The target is an HTH hxlR-type domain-containing protein from the Asgard group.

Target sequence: MMKRWEHIFDCLSTKGVFRIIIYLAREENPVNFSQIDKNIPSIGKQAINTATLCLILNGLVEEKREPKHNQRLLCLTPFGRRIGQYLLGLLEIQE

Starting minibinder sequence: SELDKLINKAKKKVSKVLSEYQKAGGEITDDVIEAAMKQFLKAVFEIEELEKEKSPEEIKKDVKELAKKMAKALKKALAKIQAQ

Folding the sequences together gives this model.
Amino acid sequence: MMKRWEHIFDCLSTKGVFRIIIYLAREENPVNFSQIDKNIPSIGKQAINTATLCLILNGLVEEKREPKHNQRLLCLTPFGRRIGQYLLGLLEIQE
Amino acid sequence: SELDKLINKAKKKVSKVLSEYQKAGGEITDDVIEAAMKQFLKAVFEIEELEKEKSPEEIKKDVKELAKKMAKALKKALAKIQAQ
Repeated sequence: MMKRWEHIFDCLSTKGVFRIIIYLAREENPVNFSQIDKNIPSIGKQAINTATLCLILNGLVEEKREPKHNQRLLCLTPFGRRIGQYLLGLLEIQE
Repeated sequence: SELDKLINKAKKKVSKVLSEYQKAGGEITDDVIEAAMKQFLKAVFEIEELEKEKSPEEIKKDVKELAKKMAKALKKALAKIQAQ
């Protein structure tokens, strides 16, 4: 059985995950996939799908459904937000 | 890519530290995982900053030393968590 942290660090090594966490940490409200794709153009849609899936499975991102239009929205979990705030600190960016 | 290989080296080092911590009787709590994630992501940030000035081939030695520094910092953080 693969250990929990092995899944987490495989995820953190995935293309674009670092940038997605930073982007979500800057956002106050949940965002959809189109917003991520628009704001991180060098990643590509397939990589965004792969990265967001691993982030959800490892408890850093949660998916919410927008009730009016059944739209998939993404935001950091409380744990993911702590990681994201740490990364923002490394970039010397403050809210 | 060459950059991916360097990041994988840091990943393997973090995993080794956590494995050794667990084998020594340490509990893999959420606090331990969080400390490890922070140290790993700091290393990724530093590797990417080095690449801005040098090619991945030119930074191999720097990345090796950075991974050792990361592992040492993580071991220190885990010791502090255990002391609580």

Every structure and binding effect described here is a computational prediction rather than a measurement.

The first variant replaces F with S at position 40, in the binder's second helix. In simulations of the complex, it binds far less favorably than the starting design, which serves as the baseline. The original ring rests against target F9 and L12, whereas the serine variant cannot be placed reliably on the target. A small polar side chain probably leaves this hydrophobic patch uncovered. F40 is retained.

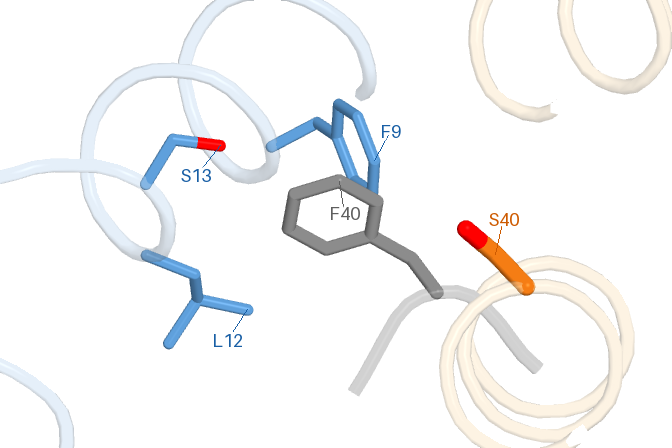
F to S at position 40, with the old side chain in gray, the new one in orange and target F9, L12 and S13 in blue. Each close-up shows one of several predicted models, with close polar atoms joined by dashes; the text goes by what most predictions agree on, which may be fewer bonds.

Replacing A with L at position 36, in the same helix, is a probable impairment to predicted binding. The alanine lies against target F9, and leucine yields no dependable model of the complex. The space beside that ring may be too tight for much more than a methyl group, so A36 stays.

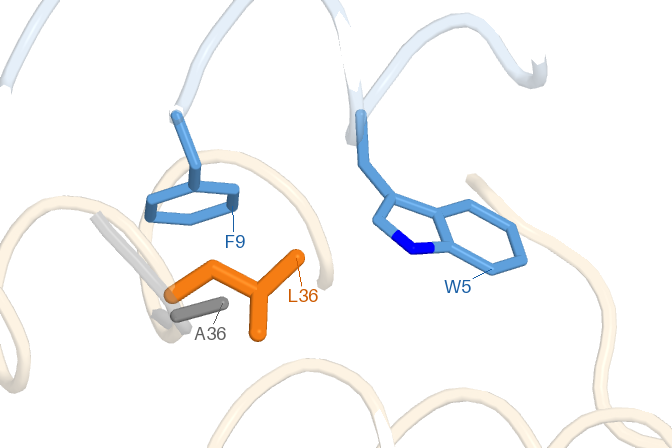
A to L at position 36, with the variant laid onto the earlier design's pose beside target W5 and F9.

After replacement of F with L at position 40, computed binding is tentatively reduced. The variant has no well-defined bound arrangement to compare with the phenylalanine's contacts to target F9 and L12. Leucine costs less than serine does, which suggests that hydrophobicity supplies part of what is needed and the size or flat shape of the ring supplies the rest. The baseline is unchanged.

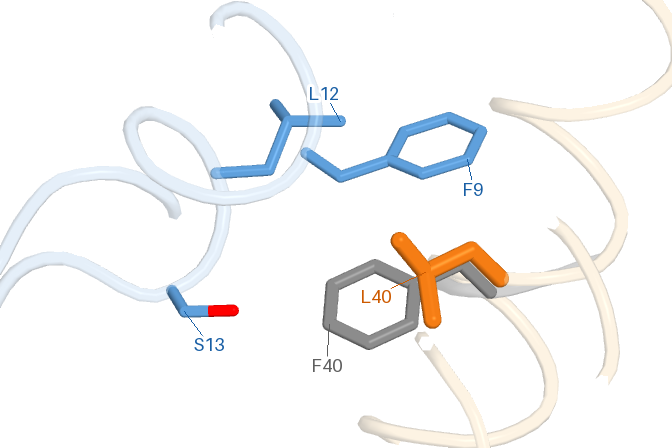
F to L at position 40, with target F9, L12 and S13.

Replacing S with L at position 15, in the first helix, appears to boost predicted binding greatly. Serine only grazes target W5, while leucine sits against W5, E6 and F9. Nearby, binder L18 gains contact with target F9, and binder Q22 ceases to lean on target W5. The likely benefit is that a larger nonpolar side chain fills underused space beside the target's aromatic rings. This variant becomes the baseline.

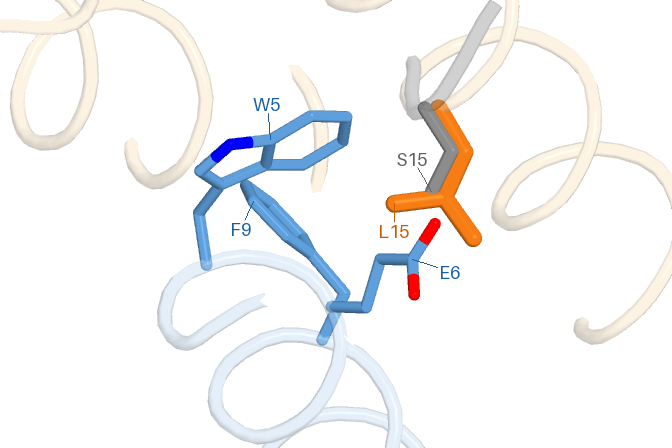
S to L at position 15, with target W5, E6 and F9.

With E changed to M at position 34, in the second helix, modelled affinity moves sharply downward. Glutamate lies against target F79 and forms a salt bridge with target R82; with methionine, the binder's placement is uncertain. A neutral side chain cannot pair with the arginine's charge, which plausibly accounts for the loss. E34 is kept.

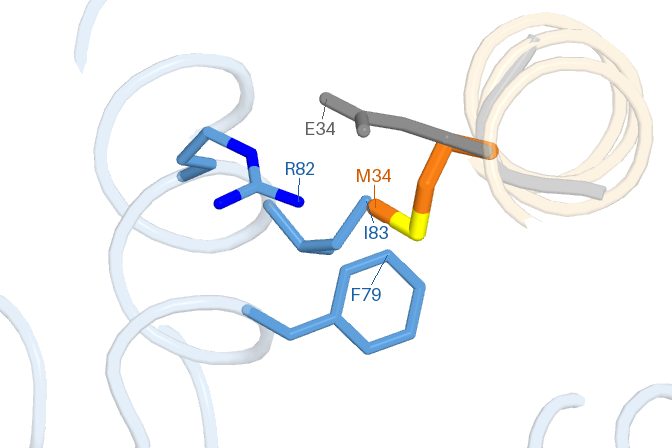
E to M at position 34, with the variant laid onto the earlier design's pose beside target F79, R82 and I83.

The binder bearing both V to I at position 44 and F to S at position 45 outperforms the baseline in the predictions. In this part of the second helix, V44 has no consistent partner, whereas the larger isoleucine reaches target F18. Binder F45 touches target F18, L91 and Q94, and serine keeps only the F18 contact. Binder E48 also comes to rest on that ring. Better coverage of target F18 may explain the gain, although neither replacement can be credited alone. Both are carried forward.

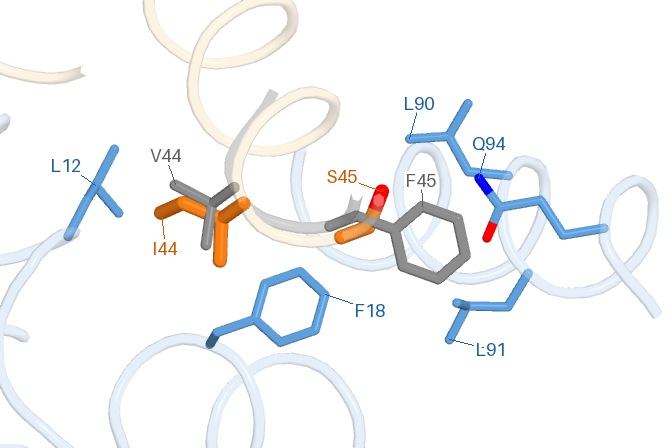
V to I at position 44 and F to S at position 45, with target L12, F18, L90, L91 and Q94.

In simulations, the variant with M changed to I at position 37 binds about as favorably as the baseline. Methionine extends from the second helix into a hydrophobic cluster formed by target I8, F9, L12, L60, F79 and I83. The shorter, branched isoleucine reaches all of these except L60, and binder F40 loses touch with target S13. Preserving most of the nonpolar packing seems sufficient, but brings no gain, and M37 remains.

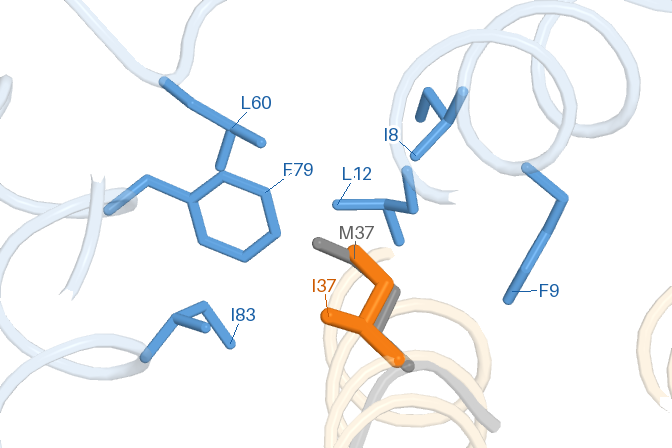
M to I at position 37, with target I8, F9, L12, L60, F79 and I83.

Replacing E with Y at position 48, farther along the second helix, is a probable improvement in computed binding. Glutamate contacts target F18 and forms a salt bridge with target R19. Tyrosine gives up the charge pair and stays against F18, while binder S45 gains a hydrogen bond to target Q94. An aromatic partner for F18, the new hydrogen bond, or both may outweigh the lost salt bridge. Y48 joins the baseline.

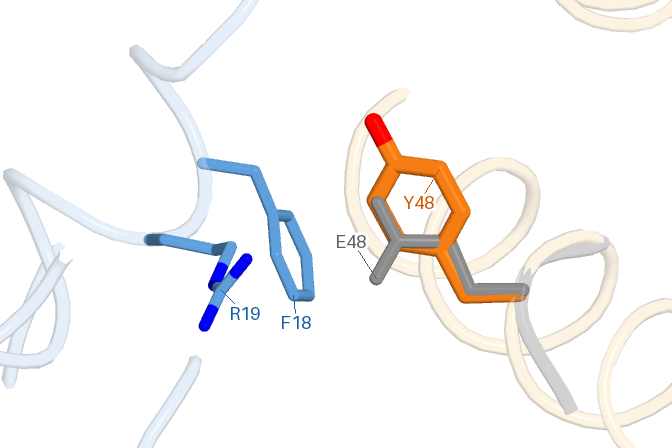
E to Y at position 48, with target F18 and R19.

After replacement of I with L at position 44, predicted binding is tentatively unchanged. Either isomer lies against target F18. Binder L41 gains contact with the same ring, while binder F40 loses its contact with target S13. The site seems indifferent to where a nonpolar side chain of this size branches, and the baseline keeps I44.

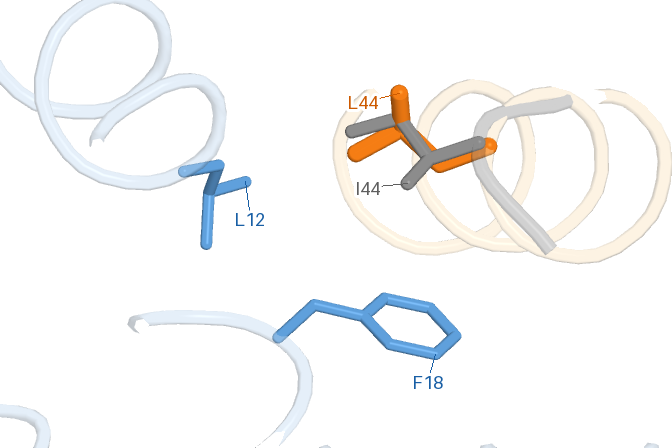
I to L at position 44, with target L12 and F18.

Replacing I with G at position 33, in the second helix, appears neutral for modelled binding. Isoleucine presses against target W5, whereas glycine merely brushes W5 and F9. Binder L15 and L18 also lose contact with target W5, and binder E34 with target F79. In exchange, binder M37 meets target W5 and binder L18 meets target M2. This redistribution may compensate for the missing side chain. I33 is retained.

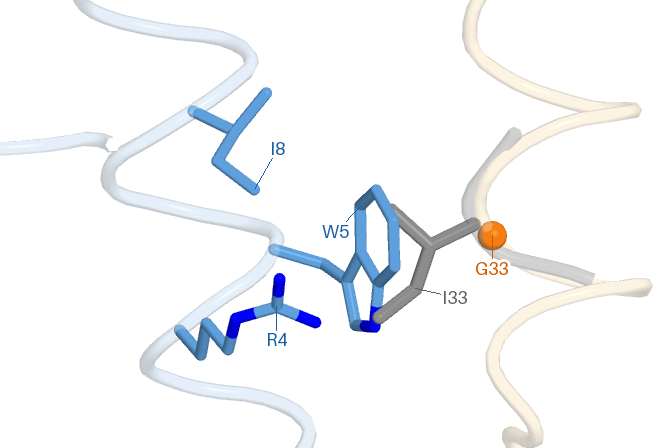
I to G at position 33, with target R4, W5 and I8.

With E changed to F at position 34, expected affinity moves downward. The ring lies against target F79, R82 and I83, but the salt bridge to R82 is gone. Phenylalanine and methionine both remove the negative charge and both fare worse, suggesting that the charge pair is worth more here than added hydrophobic surface. E34 stays in the baseline.

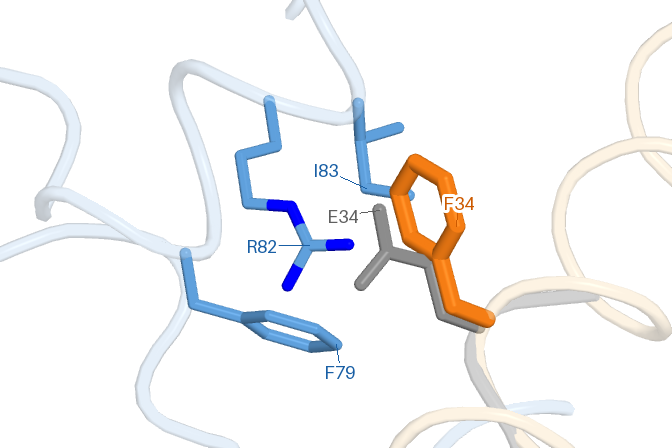
E to F at position 34, with target F79, R82 and I83.

The binder bearing K to R at position 11 and K to A at position 38 is predicted to underperform the baseline by a wide margin. In the first helix, K11 lies along target F9 and forms a salt bridge with target D10. In the second, K38 rests on target Y86 and shares a backbone hydrogen bond with it. No trustworthy complex emerges for the variant. Arginine keeps the charge but alters its geometry, and alanine removes most of a packing side chain, so either or both could be responsible. Neither is adopted.

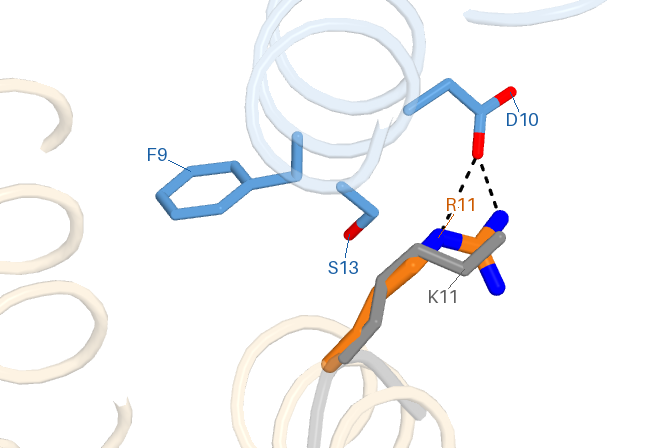
K to R at position 11, with target F9, D10 and S13.

In simulations, the variant with I changed to V at position 28 binds about as well as the baseline. This residue sits in the loop between the binder's first and second helices and touches target W5 in both forms. The extra carbon of isoleucine therefore seems to contribute little. The baseline keeps I28.

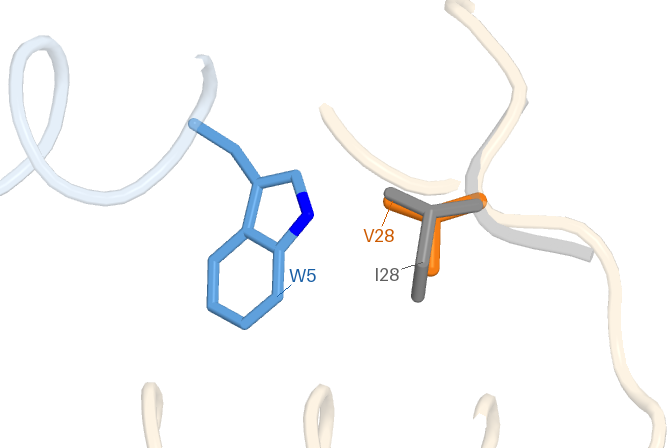
I to V at position 28, with target W5.

Replacing S with Q at position 19, in the first helix, probably makes no difference to predicted binding. Serine makes only glancing contact with target W5, and the longer glutamine forms a hydrogen bond with target E6. That bond may do little more than replace bonds both groups would otherwise make to water. S19 remains.

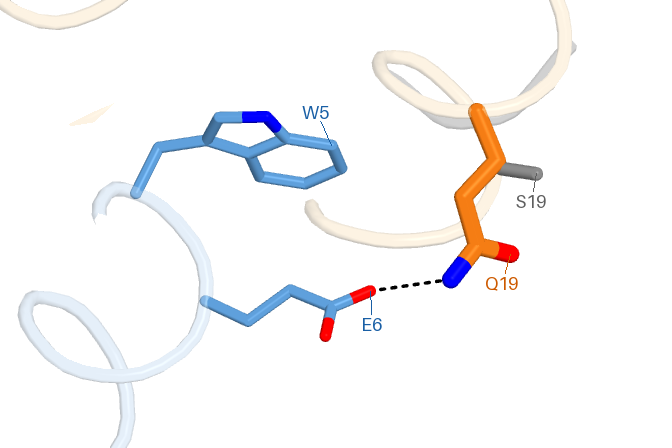
S to Q at position 19, with target W5 and E6.

After replacement of F with Y at position 40, computed binding is reduced, tentatively but by a large amount. Tyrosine still meets target F9 and L12 and loses only the contact with S13, a change too small to explain the result readily. One possibility is that the added hydroxyl is poorly accommodated in a snug, largely nonpolar site. Together with the serine and leucine variants, this points to a specific preference for phenylalanine, which is kept.

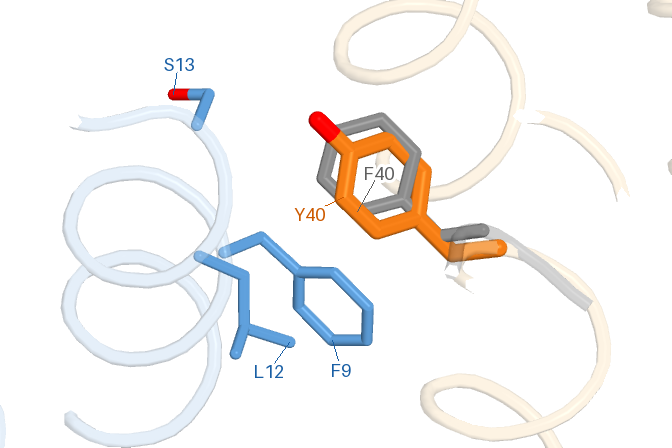
F to Y at position 40, with target F9, L12 and S13.

With M changed to R at position 37, predicted affinity moves steeply downward. Of the target's hydrophobic cluster around methionine, arginine touches only F79, and the hydrogen bond between binder S45 and target Q94 also disappears. Since isoleucine is tolerated here, the likely cause is the cost of placing a long, charged side chain among nonpolar residues. The replacement is not carried forward.

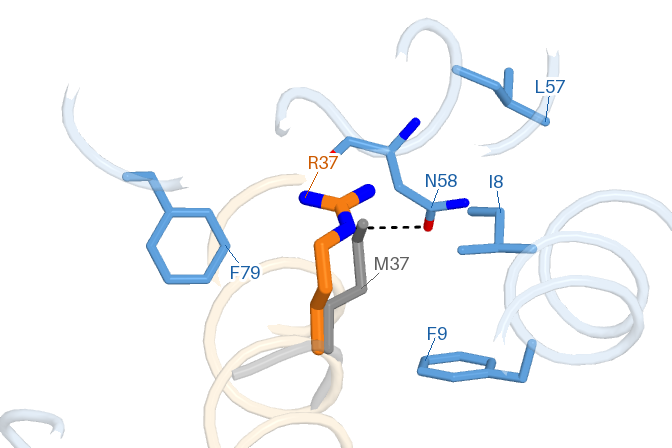
M to R at position 37, with the old binder laid onto the new pose beside target I8, F9, L57, N58 and F79.

The best design overall carries S to L at position 15, V to I at position 44, F to S at position 45 and E to Y at position 48. It is predicted to bind far more favorably than the starting design, and its interface is modelled with confidence.

Final sequence: SELDKLINKAKKKVLKVLSEYQKAGGEITDDVIEAAMKQFLKAISEIYELEKEKSPEEIKKDVKELAKKMAKALKKALAKIQAQ

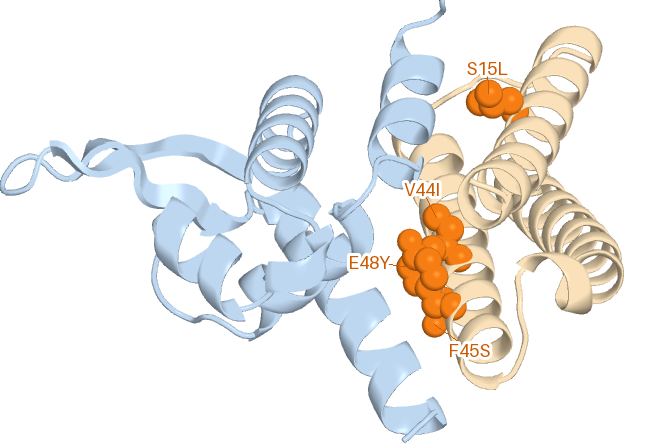
The whole final complex, with the target in pale blue, the binder in pale orange and the side chains that differ from the start as orange spheres.

The predictions favor a binder that covers the target's aromatic and aliphatic surface with closely fitted nonpolar side chains. At the center, they favor phenylalanine at position 40 against target F9 and L12, methionine or isoleucine at position 37 in the hydrophobic cluster, and a small alanine at position 36. Leucine at position 15, against target W5 and F9, gives the largest predicted gain. Around target F18, they favor tyrosine at position 48 and isoleucine or leucine at position 44, the latter position assessed only alongside serine at 45.

Among the binder's polar residues, the predictions favor keeping glutamate at position 34 opposite target R82, and the lysines at positions 11 and 38, which are tested only together. Polar contacts are not equally valuable, since the salt bridge to target R19 can be traded away and a new hydrogen bond to target E6 adds nothing evident. Positions 19, 28 and 33 tolerate the replacements tried. The changes to avoid are added bulk at position 36, a positive charge at 37, a hydrophobic substitute for the acid at 34, and a smaller or hydroxylated side chain at 40.